Side-chain replacements in a minibinder against MraZ

The target is the bacterial transcriptional regulator MraZ.

Target sequence: MFVGTFEHSLDDKGRVVLPSTFRSYVADRGFLSKLDGCLGLWTPEEFETVASLLRDRVREGQVSSDALRVFAADAAEVRPDSQGRISIPQRLRDFAGFERDLIVNGRLDRIEIWSVDRWNDVATTADQNLADAVVDLGI

Starting binder sequence: SEREKAEELLKRMKELLEVVKKSDSEEAEEAAELAKAFIQYLEGILSKNYSESTMEKRLKLIKLFFKRDKEFFKEFEGKEEYKELVEELEQ

Predicted complex (target, then binder):
Amino acid sequence: MFVGTFEHSLDDKGRVVLPSTFRSYVADRGFLSKLDGCLGLWTPEEFETVASLLRDRVREGQVSSDALRVFAADAAEVRPDSQGRISIPQRLRDFAGFERDLIVNGRLDRIEIWSVDRWNDVATTADQNLADAVVDLGI
Amino acid sequence: SEREKAEELLKRMKELLEVVKKSDSEEAEEAAELAKAFIQYLEGILSKNYSESTMEKRLKLIKLFFKRDKEFFKEFEGKEEYKELVEELEQ
């Protein structure tokens, strides 16, 4: 179930074990994308559908083409290894401010990966900011 | 219309939630939280003036999310409310 909050750690090679509840959905492959302050993890079909929504909203002038580029072109395909670990590219770790301790948070519409520090900083206001971010991205 | 489909899904999900709430099992507690998340998502998209095309894509995402997590409703697969929800998702 893509609902819940899990504490995990990044290893020395930039890998994090996915919670067992999320592994079946991205067992073959998934996509990491930049979101507001965190990373999103998507199935391939979810990623394509969200990208299609963003393309429509760019065409309609409601979302900037830069937001589409950040979401789609800066995304990284990931494939879990035999131990259920995904490698997070350095550029995405830098963007999200990852150190060792991570939060993997399941929402209905996506999996998010946060640094613990950022997660703690936004937890109280996250419900409102998250709703606003979803509206802004059109997802 | 796609908006009408979203409204019907919201109604069906609320009806399923009421059935799920009657069970005291730990599995039912997880199912209730999932149903509430679907309700919140559907209410969110219905609060916007999306075009029919955008609404159609939003409903495609809801179908993907349900397929991903439907096993959490396994205890309730025999309930009429679940069957009606699935029927609506597949139309």

All structures here are computed, and the effects on binding are estimates drawn from them, untested by experiment.

If you make F72S in the starting binder, predicted binding stays about the same. Phe72, in the binder's third helix, rests against the target's Met1, which the small serine hardly reaches. Binder Arg58 also stops packing against target Ile139. Neither contact seems to matter much here, and the starting design remains the running best.

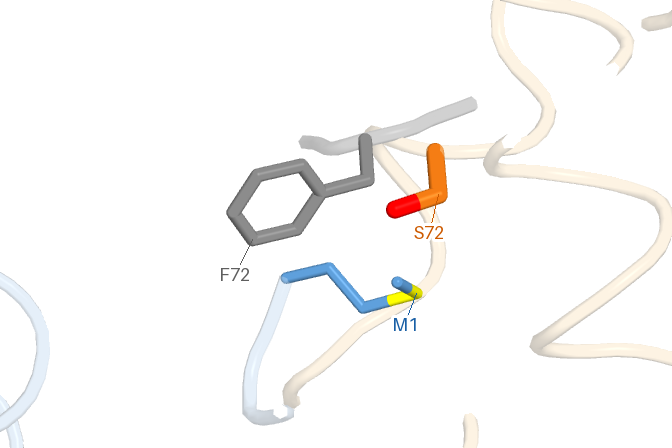
F72S beside target Met1, with the old side chain in gray, the new one in orange and the target in blue. These views use one predicted model apiece and draw its polar contacts as dashes; only those that persist from model to model count as bonds in the text.

In the second trial, the E30L+L34R+K57R+F65W variant loses predicted affinity. In the running best, Glu30 grazes target Met1 and Leu34 packs against it. Binder Lys57 forms a salt bridge with target Asp56, and binder Phe65 lies against target Glu46, Leu108 and Asp109. The variant cannot be placed reliably on the target. A charge at position 34 or a larger ring at 65 might disturb the packing, but no single replacement can be blamed, and none is kept.

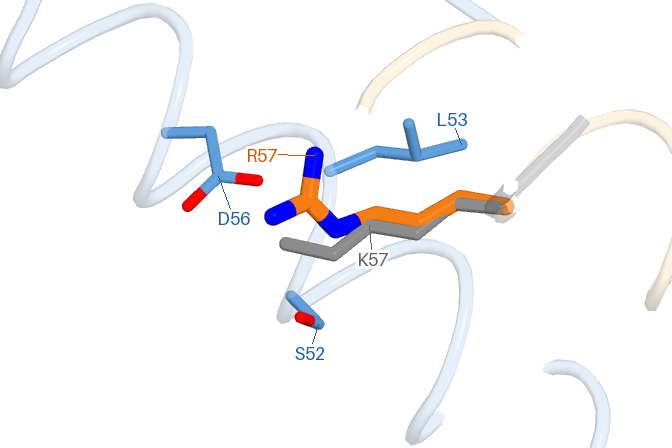
K57R, overlaid on the running best's pose, with target Ser52, Leu53 and Asp56.

For L64H, the predicted call is worse. Binder Leu64, in helix 3, leans on target Glu45 and Glu46, while the histidine variant has no dependable binding position. Even glutamate offers nonpolar carbons along its side chain, and leucine may fit against these better than a flat, polar ring does. Leu64 stays.

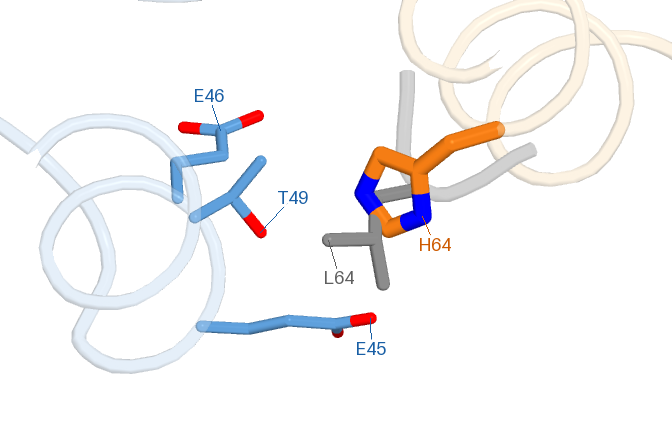
L64H with target Glu45, Glu46 and Thr49.

Engagement of the target by the L61V variant is predicted to wane. Binder Leu61 sits one helical turn from Leu64 and contacts target Thr49 and Val50. The variant's placement is uncertain, but valine is shorter and less favorable in a helix, so it may fail to reach this patch despite being hydrophobic. The replacement is dropped.

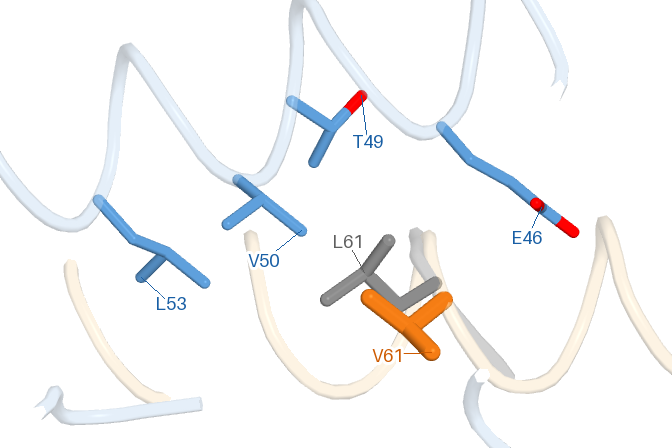
L61V, overlaid on the running best's pose, with target Glu46, Thr49, Val50 and Leu53.

If you make D69E, predicted binding goes up. Asp69, in binder helix 3, touches target Met1 and hydrogen-bonds to target Tyr25. Glutamate keeps these contacts, adds packing against target Phe2 and Tyr25, and hydrogen-bonds to the Phe2 backbone. The charge is the same, so the benefit probably comes from the reach of one extra methylene group. Elsewhere, binder Glu33 settles against target Met1 and Val3, and binder Lys57 against target Asp56, while binder Arg68 loses a backbone hydrogen bond to Tyr25. This variant becomes the running best.

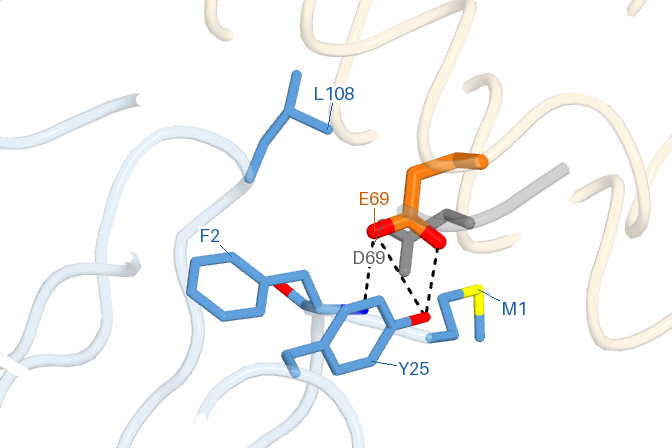
D69E with target Met1, Phe2, Tyr25 and Leu108.

The R58H+L64K+F65K+R68M variant suffers a large loss of predicted affinity. Before the change, binder Arg58 meets target Gly138 and Ile139, while binder Leu64 and Phe65 supply hydrophobic packing. Binder Arg68 packs against the target's Phe2 and Tyr25, forms a salt bridge with its Glu46 and hydrogen-bonds to its Leu108 backbone. No trustworthy complex emerges for the variant. Methionine cannot reproduce arginine's polar bonds, and the lysines put charge where nonpolar groups were, so several causes are plausible. The running best is unchanged.

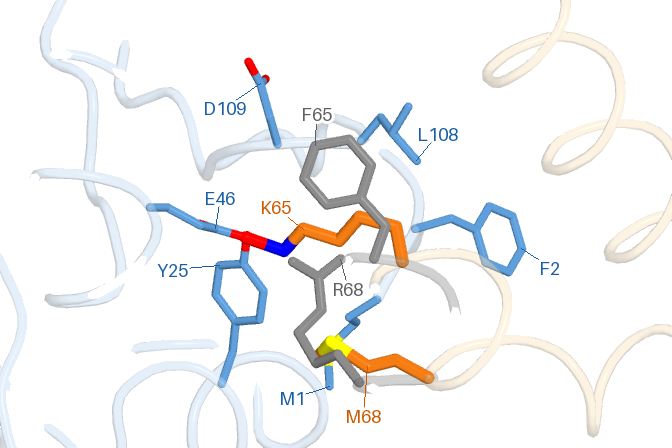
F65K+R68M with target Met1, Phe2, Tyr25, Glu46, Leu108 and Asp109.

For E33R+Y50F+K57H+R68M, the prediction is far worse, and the set is discarded. Binder Glu33 lies against target Met1 and Val3, whereas the binder's loop residue Tyr50 only brushes the target. How the variant would dock is unclear. Removing the Lys57 and Arg68 salt bridges to target Asp56 and Glu46 is a likely cost, though this trial isolates neither.

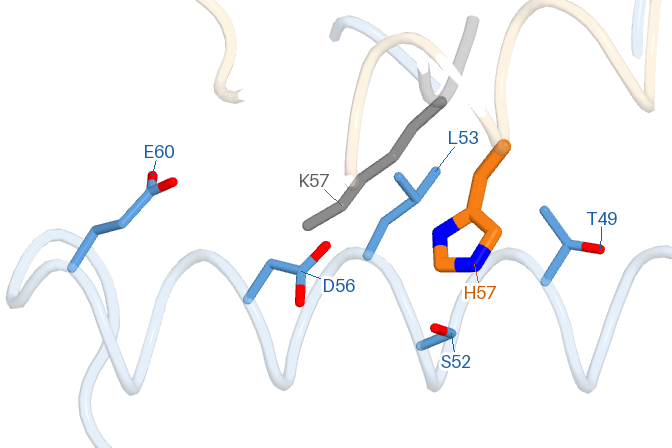
K57H with target Thr49, Ser52, Leu53, Asp56 and Glu60.

Modeled engagement by the L34F variant falls sharply. Leu34, in binder helix 2, packs against target Met1, and with phenylalanine there is no convincing bound arrangement. Both side chains are hydrophobic, which suggests that the ring's size or shape is the trouble. Leucine is retained.

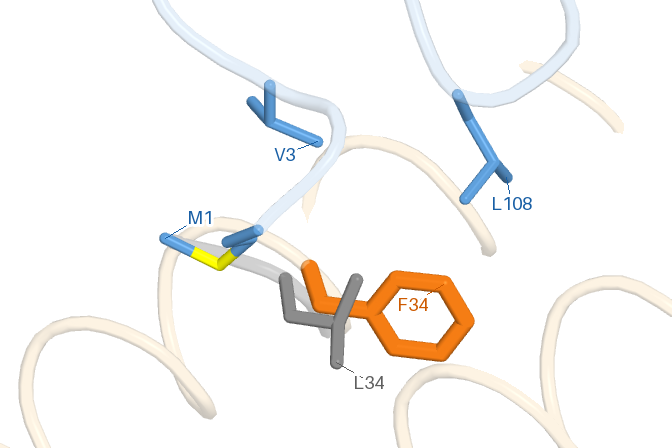
L34F, overlaid on the running best's pose, with target Met1, Val3 and Leu108.

If you make D24K+N49E+S53R+R58Q, binding is predicted to rise. In the binder's loops, position 24 has no persistent target contact before or after, and the new Glu49 just reaches target Arg57. In binder helix 3, Ser53 only skims target Glu60, but Arg53 packs against target Asp56 and forms a salt bridge with it, despite the like charge of target Arg59 nearby. Binder position 58 trades arginine's contacts with target Gly138 and Ile139 for glutamine's packing against target Leu53. The new salt bridge is an attractive explanation, but the credit belongs to the group. All four replacements enter the running best.

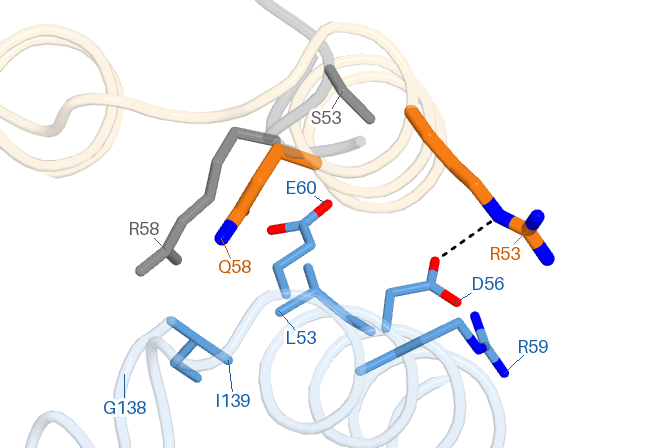
S53R+R58Q with target Leu53, Asp56, Arg59, Glu60, Gly138 and Ile139.

The E33D+K57E+E69F+F72N variant loses a great deal of predicted affinity. Binder Glu33, Glu69 and Phe72 all touch target Met1 in the running best, and the variant's contacts cannot be assigned with confidence. Chemistry suggests two problems: Glu57 would face target Asp56 with a like charge, and the Phe69 side chain cannot hydrogen-bond to target Tyr25 or the Phe2 backbone. Nothing is carried forward.

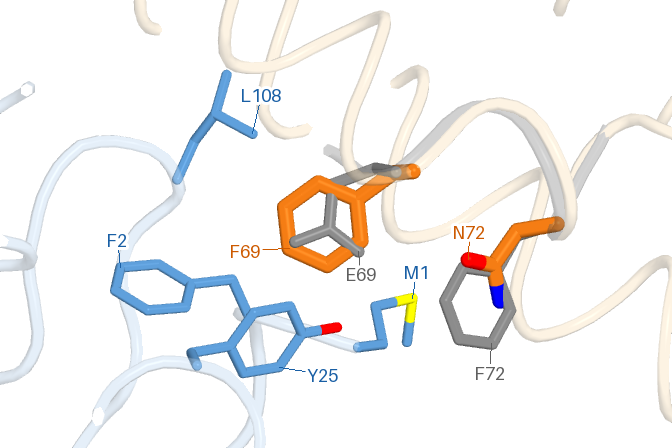
E69F+F72N, overlaid on the running best's pose, with target Met1, Phe2, Tyr25 and Leu108.

For I62V, the predicted call is better. Neither side chain at this helix 3 position makes lasting contact with the target, although binder Lys60 now packs against target Thr49. Removing a methyl group might let the helix settle differently, but the contacts do not establish the cause. Val62 joins the running best.

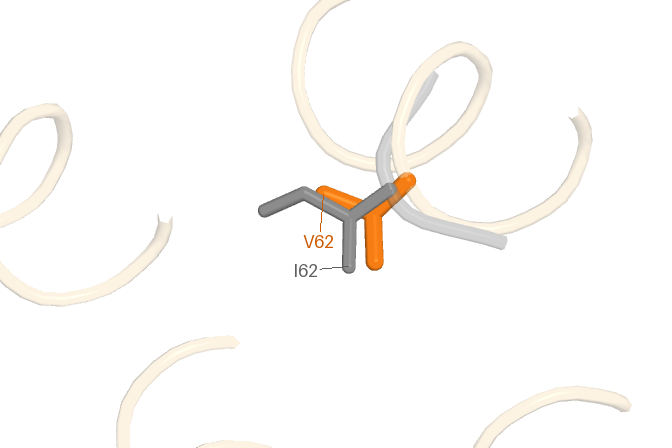
I62V, with no target residue close enough to be drawn.

Engagement by the E30I variant is expected to weaken. Glu30, in binder helix 2, scarcely meets target Met1, whereas isoleucine packs against it. However, binder Tyr50 loses contact with target Ile139, and binder Leu61 with target Glu46. The local gain may come at the expense of fit elsewhere, and Glu30 stays.

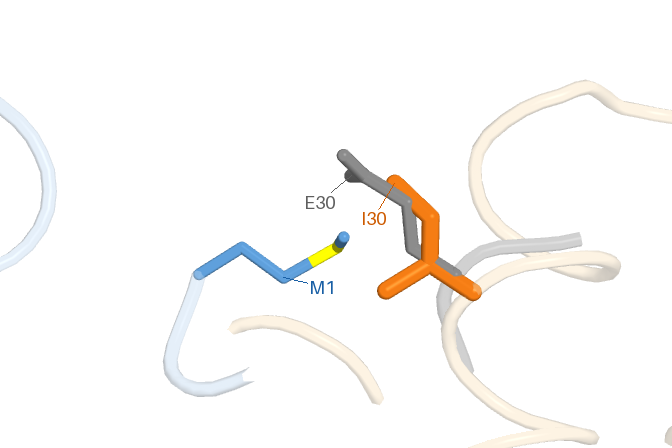
E30I with target Met1.

If you make A37I+K48V+K57Q+R68F, predicted binding drops steeply. Binder Ala37 sits against target Leu108, and the binder's loop residue Lys48 lightly touches target Val134 and Ile139. The variant finds no well-defined position on the target. Isoleucine might crowd Leu108, and neutral residues at binder positions 57 and 68 cannot form the salt bridges to target Asp56 and Glu46. These effects cannot be separated, and the running best stands.

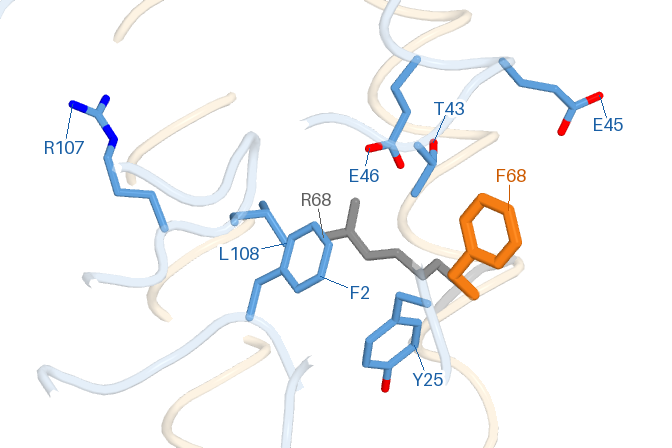
R68F, overlaid on the running best's pose, with target residues including Phe2, Tyr25, Glu46 and Leu108.

The F38Y+F65W+R68E+E69Y variant has far lower predicted affinity and is set aside. Binder Tyr38 and Trp65 still pack against target Leu108, and Trp65 hydrogen-bonds to target Glu46. Binder Glu68 keeps only the contact with target Tyr25, giving up arginine's salt bridge and its bond to the Leu108 backbone. Binder Tyr69 lies against target Phe2, Tyr25 and Leu108 without glutamate's hydrogen bonds. Binder Leu34 shifts from target Met1 to Phe2, and binder Tyr41 and Tyr50 let go of target Asp109 and Arg57, respectively. The new aromatic contacts apparently cannot offset these combined losses.

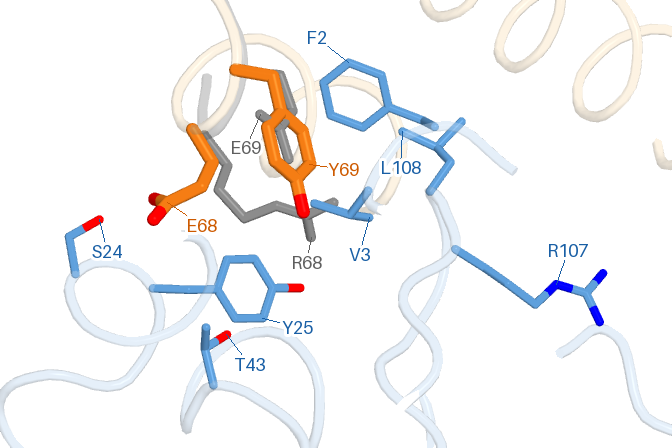
R68E+E69Y with target residues including Phe2, Tyr25, Arg107 and Leu108.

For L61N, the computed call is far worse. Binder Leu61 now nestles against target Glu46, Thr49 and Val50, and the asparagine variant yields no reliable complex. A short, polar amide probably suits this patch poorly. Together with L61V, the trial suggests that both reach and hydrophobicity matter, and Leu61 is kept.

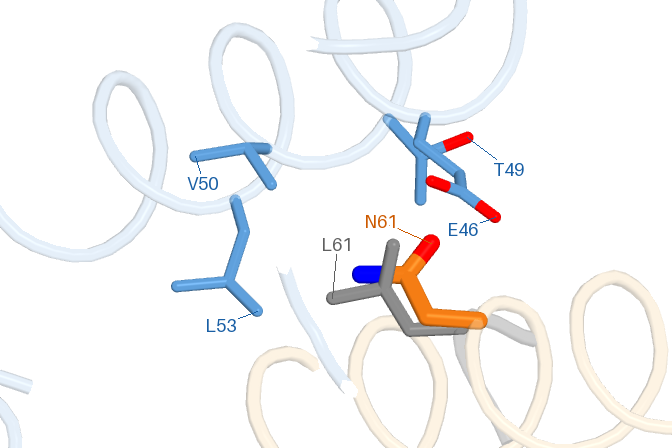
L61N, overlaid on the running best's pose, with target Glu46, Thr49, Val50 and Leu53.

With L34F made in the current running best, predicted engagement wanes greatly. The ring leaves target Met1 for target Phe2 and Leu108. Binder Arg68 gains backbone-mediated hydrogen bonds with target Tyr25 and Arg107, but binder Phe38, Tyr41 and Tyr50 lose their packing against target Leu108, Asp109 and Ile139, respectively. The bulkier residue seems to displace other parts of the interface, which would fit its earlier result. It is not adopted.

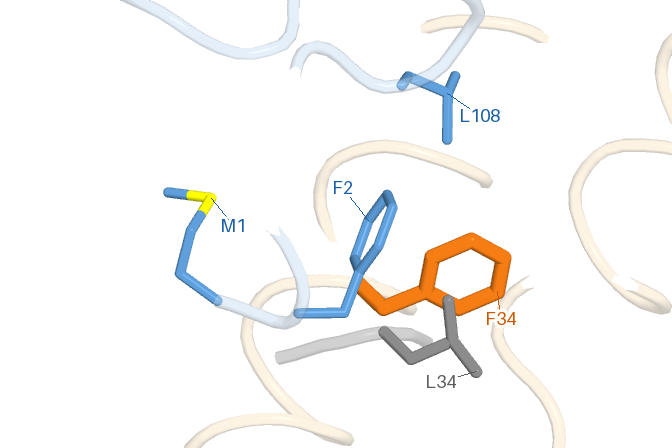
L34F with target Met1, Phe2 and Leu108.

The best design overall carries D24K+N49E+S53R+R58Q+I62V+D69E. It is predicted to bind far better than the starting design, and its interface is modeled with confidence.

Final binder sequence: SEREKAEELLKRMKELLEVVKKSKSEEAEEAAELAKAFIQYLEGILSKEYSERTMEKQLKLVKLFFKREKEFFKEFEGKEEYKELVEELEQ

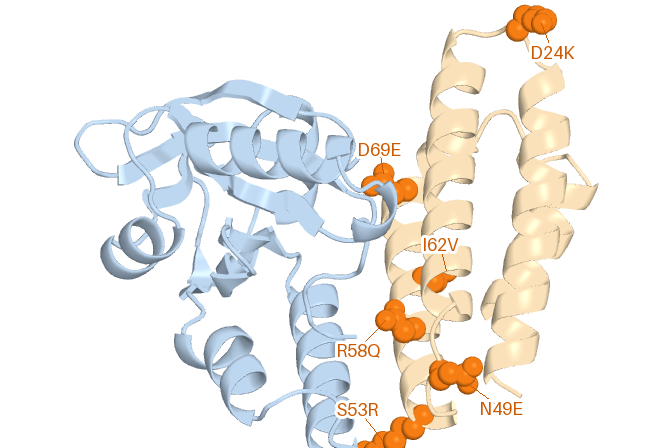
The final complex, with the target in pale blue, the binder in pale orange and the side chains that differ from the start as orange spheres.

The predictions favor a binder whose third helix presents a hydrophobic middle flanked by charged residues. In the middle, Leu61 covers target Glu46, Thr49 and Val50, Leu64 meets target Glu45 and Glu46, and Phe65 joins Ala37, Phe38 and Tyr41 of helix 2 around target Leu108. Binder Leu34 rests on target Met1. Single replacements support leucine at 34, 61 and 64, so avoid phenylalanine at 34, shorter or polar residues at 61, and histidine at 64.

On one flank, the predictions prefer glutamate to aspartate at binder position 69, where it reaches target Tyr25 and the Phe2 backbone, while binder Arg68 pairs with target Glu46. On the other, binder Lys57 and Arg53 pair with target Asp56. Keeping these basic residues appears advisable, although the evidence comes only from grouped replacements. Extra hydrophobic contact with target Met1 is not rewarded in itself, since binder Phe72 can give way to serine and isoleucine at 30 is unfavorable. Valine is favored at binder position 62 even without a steady contact of its own.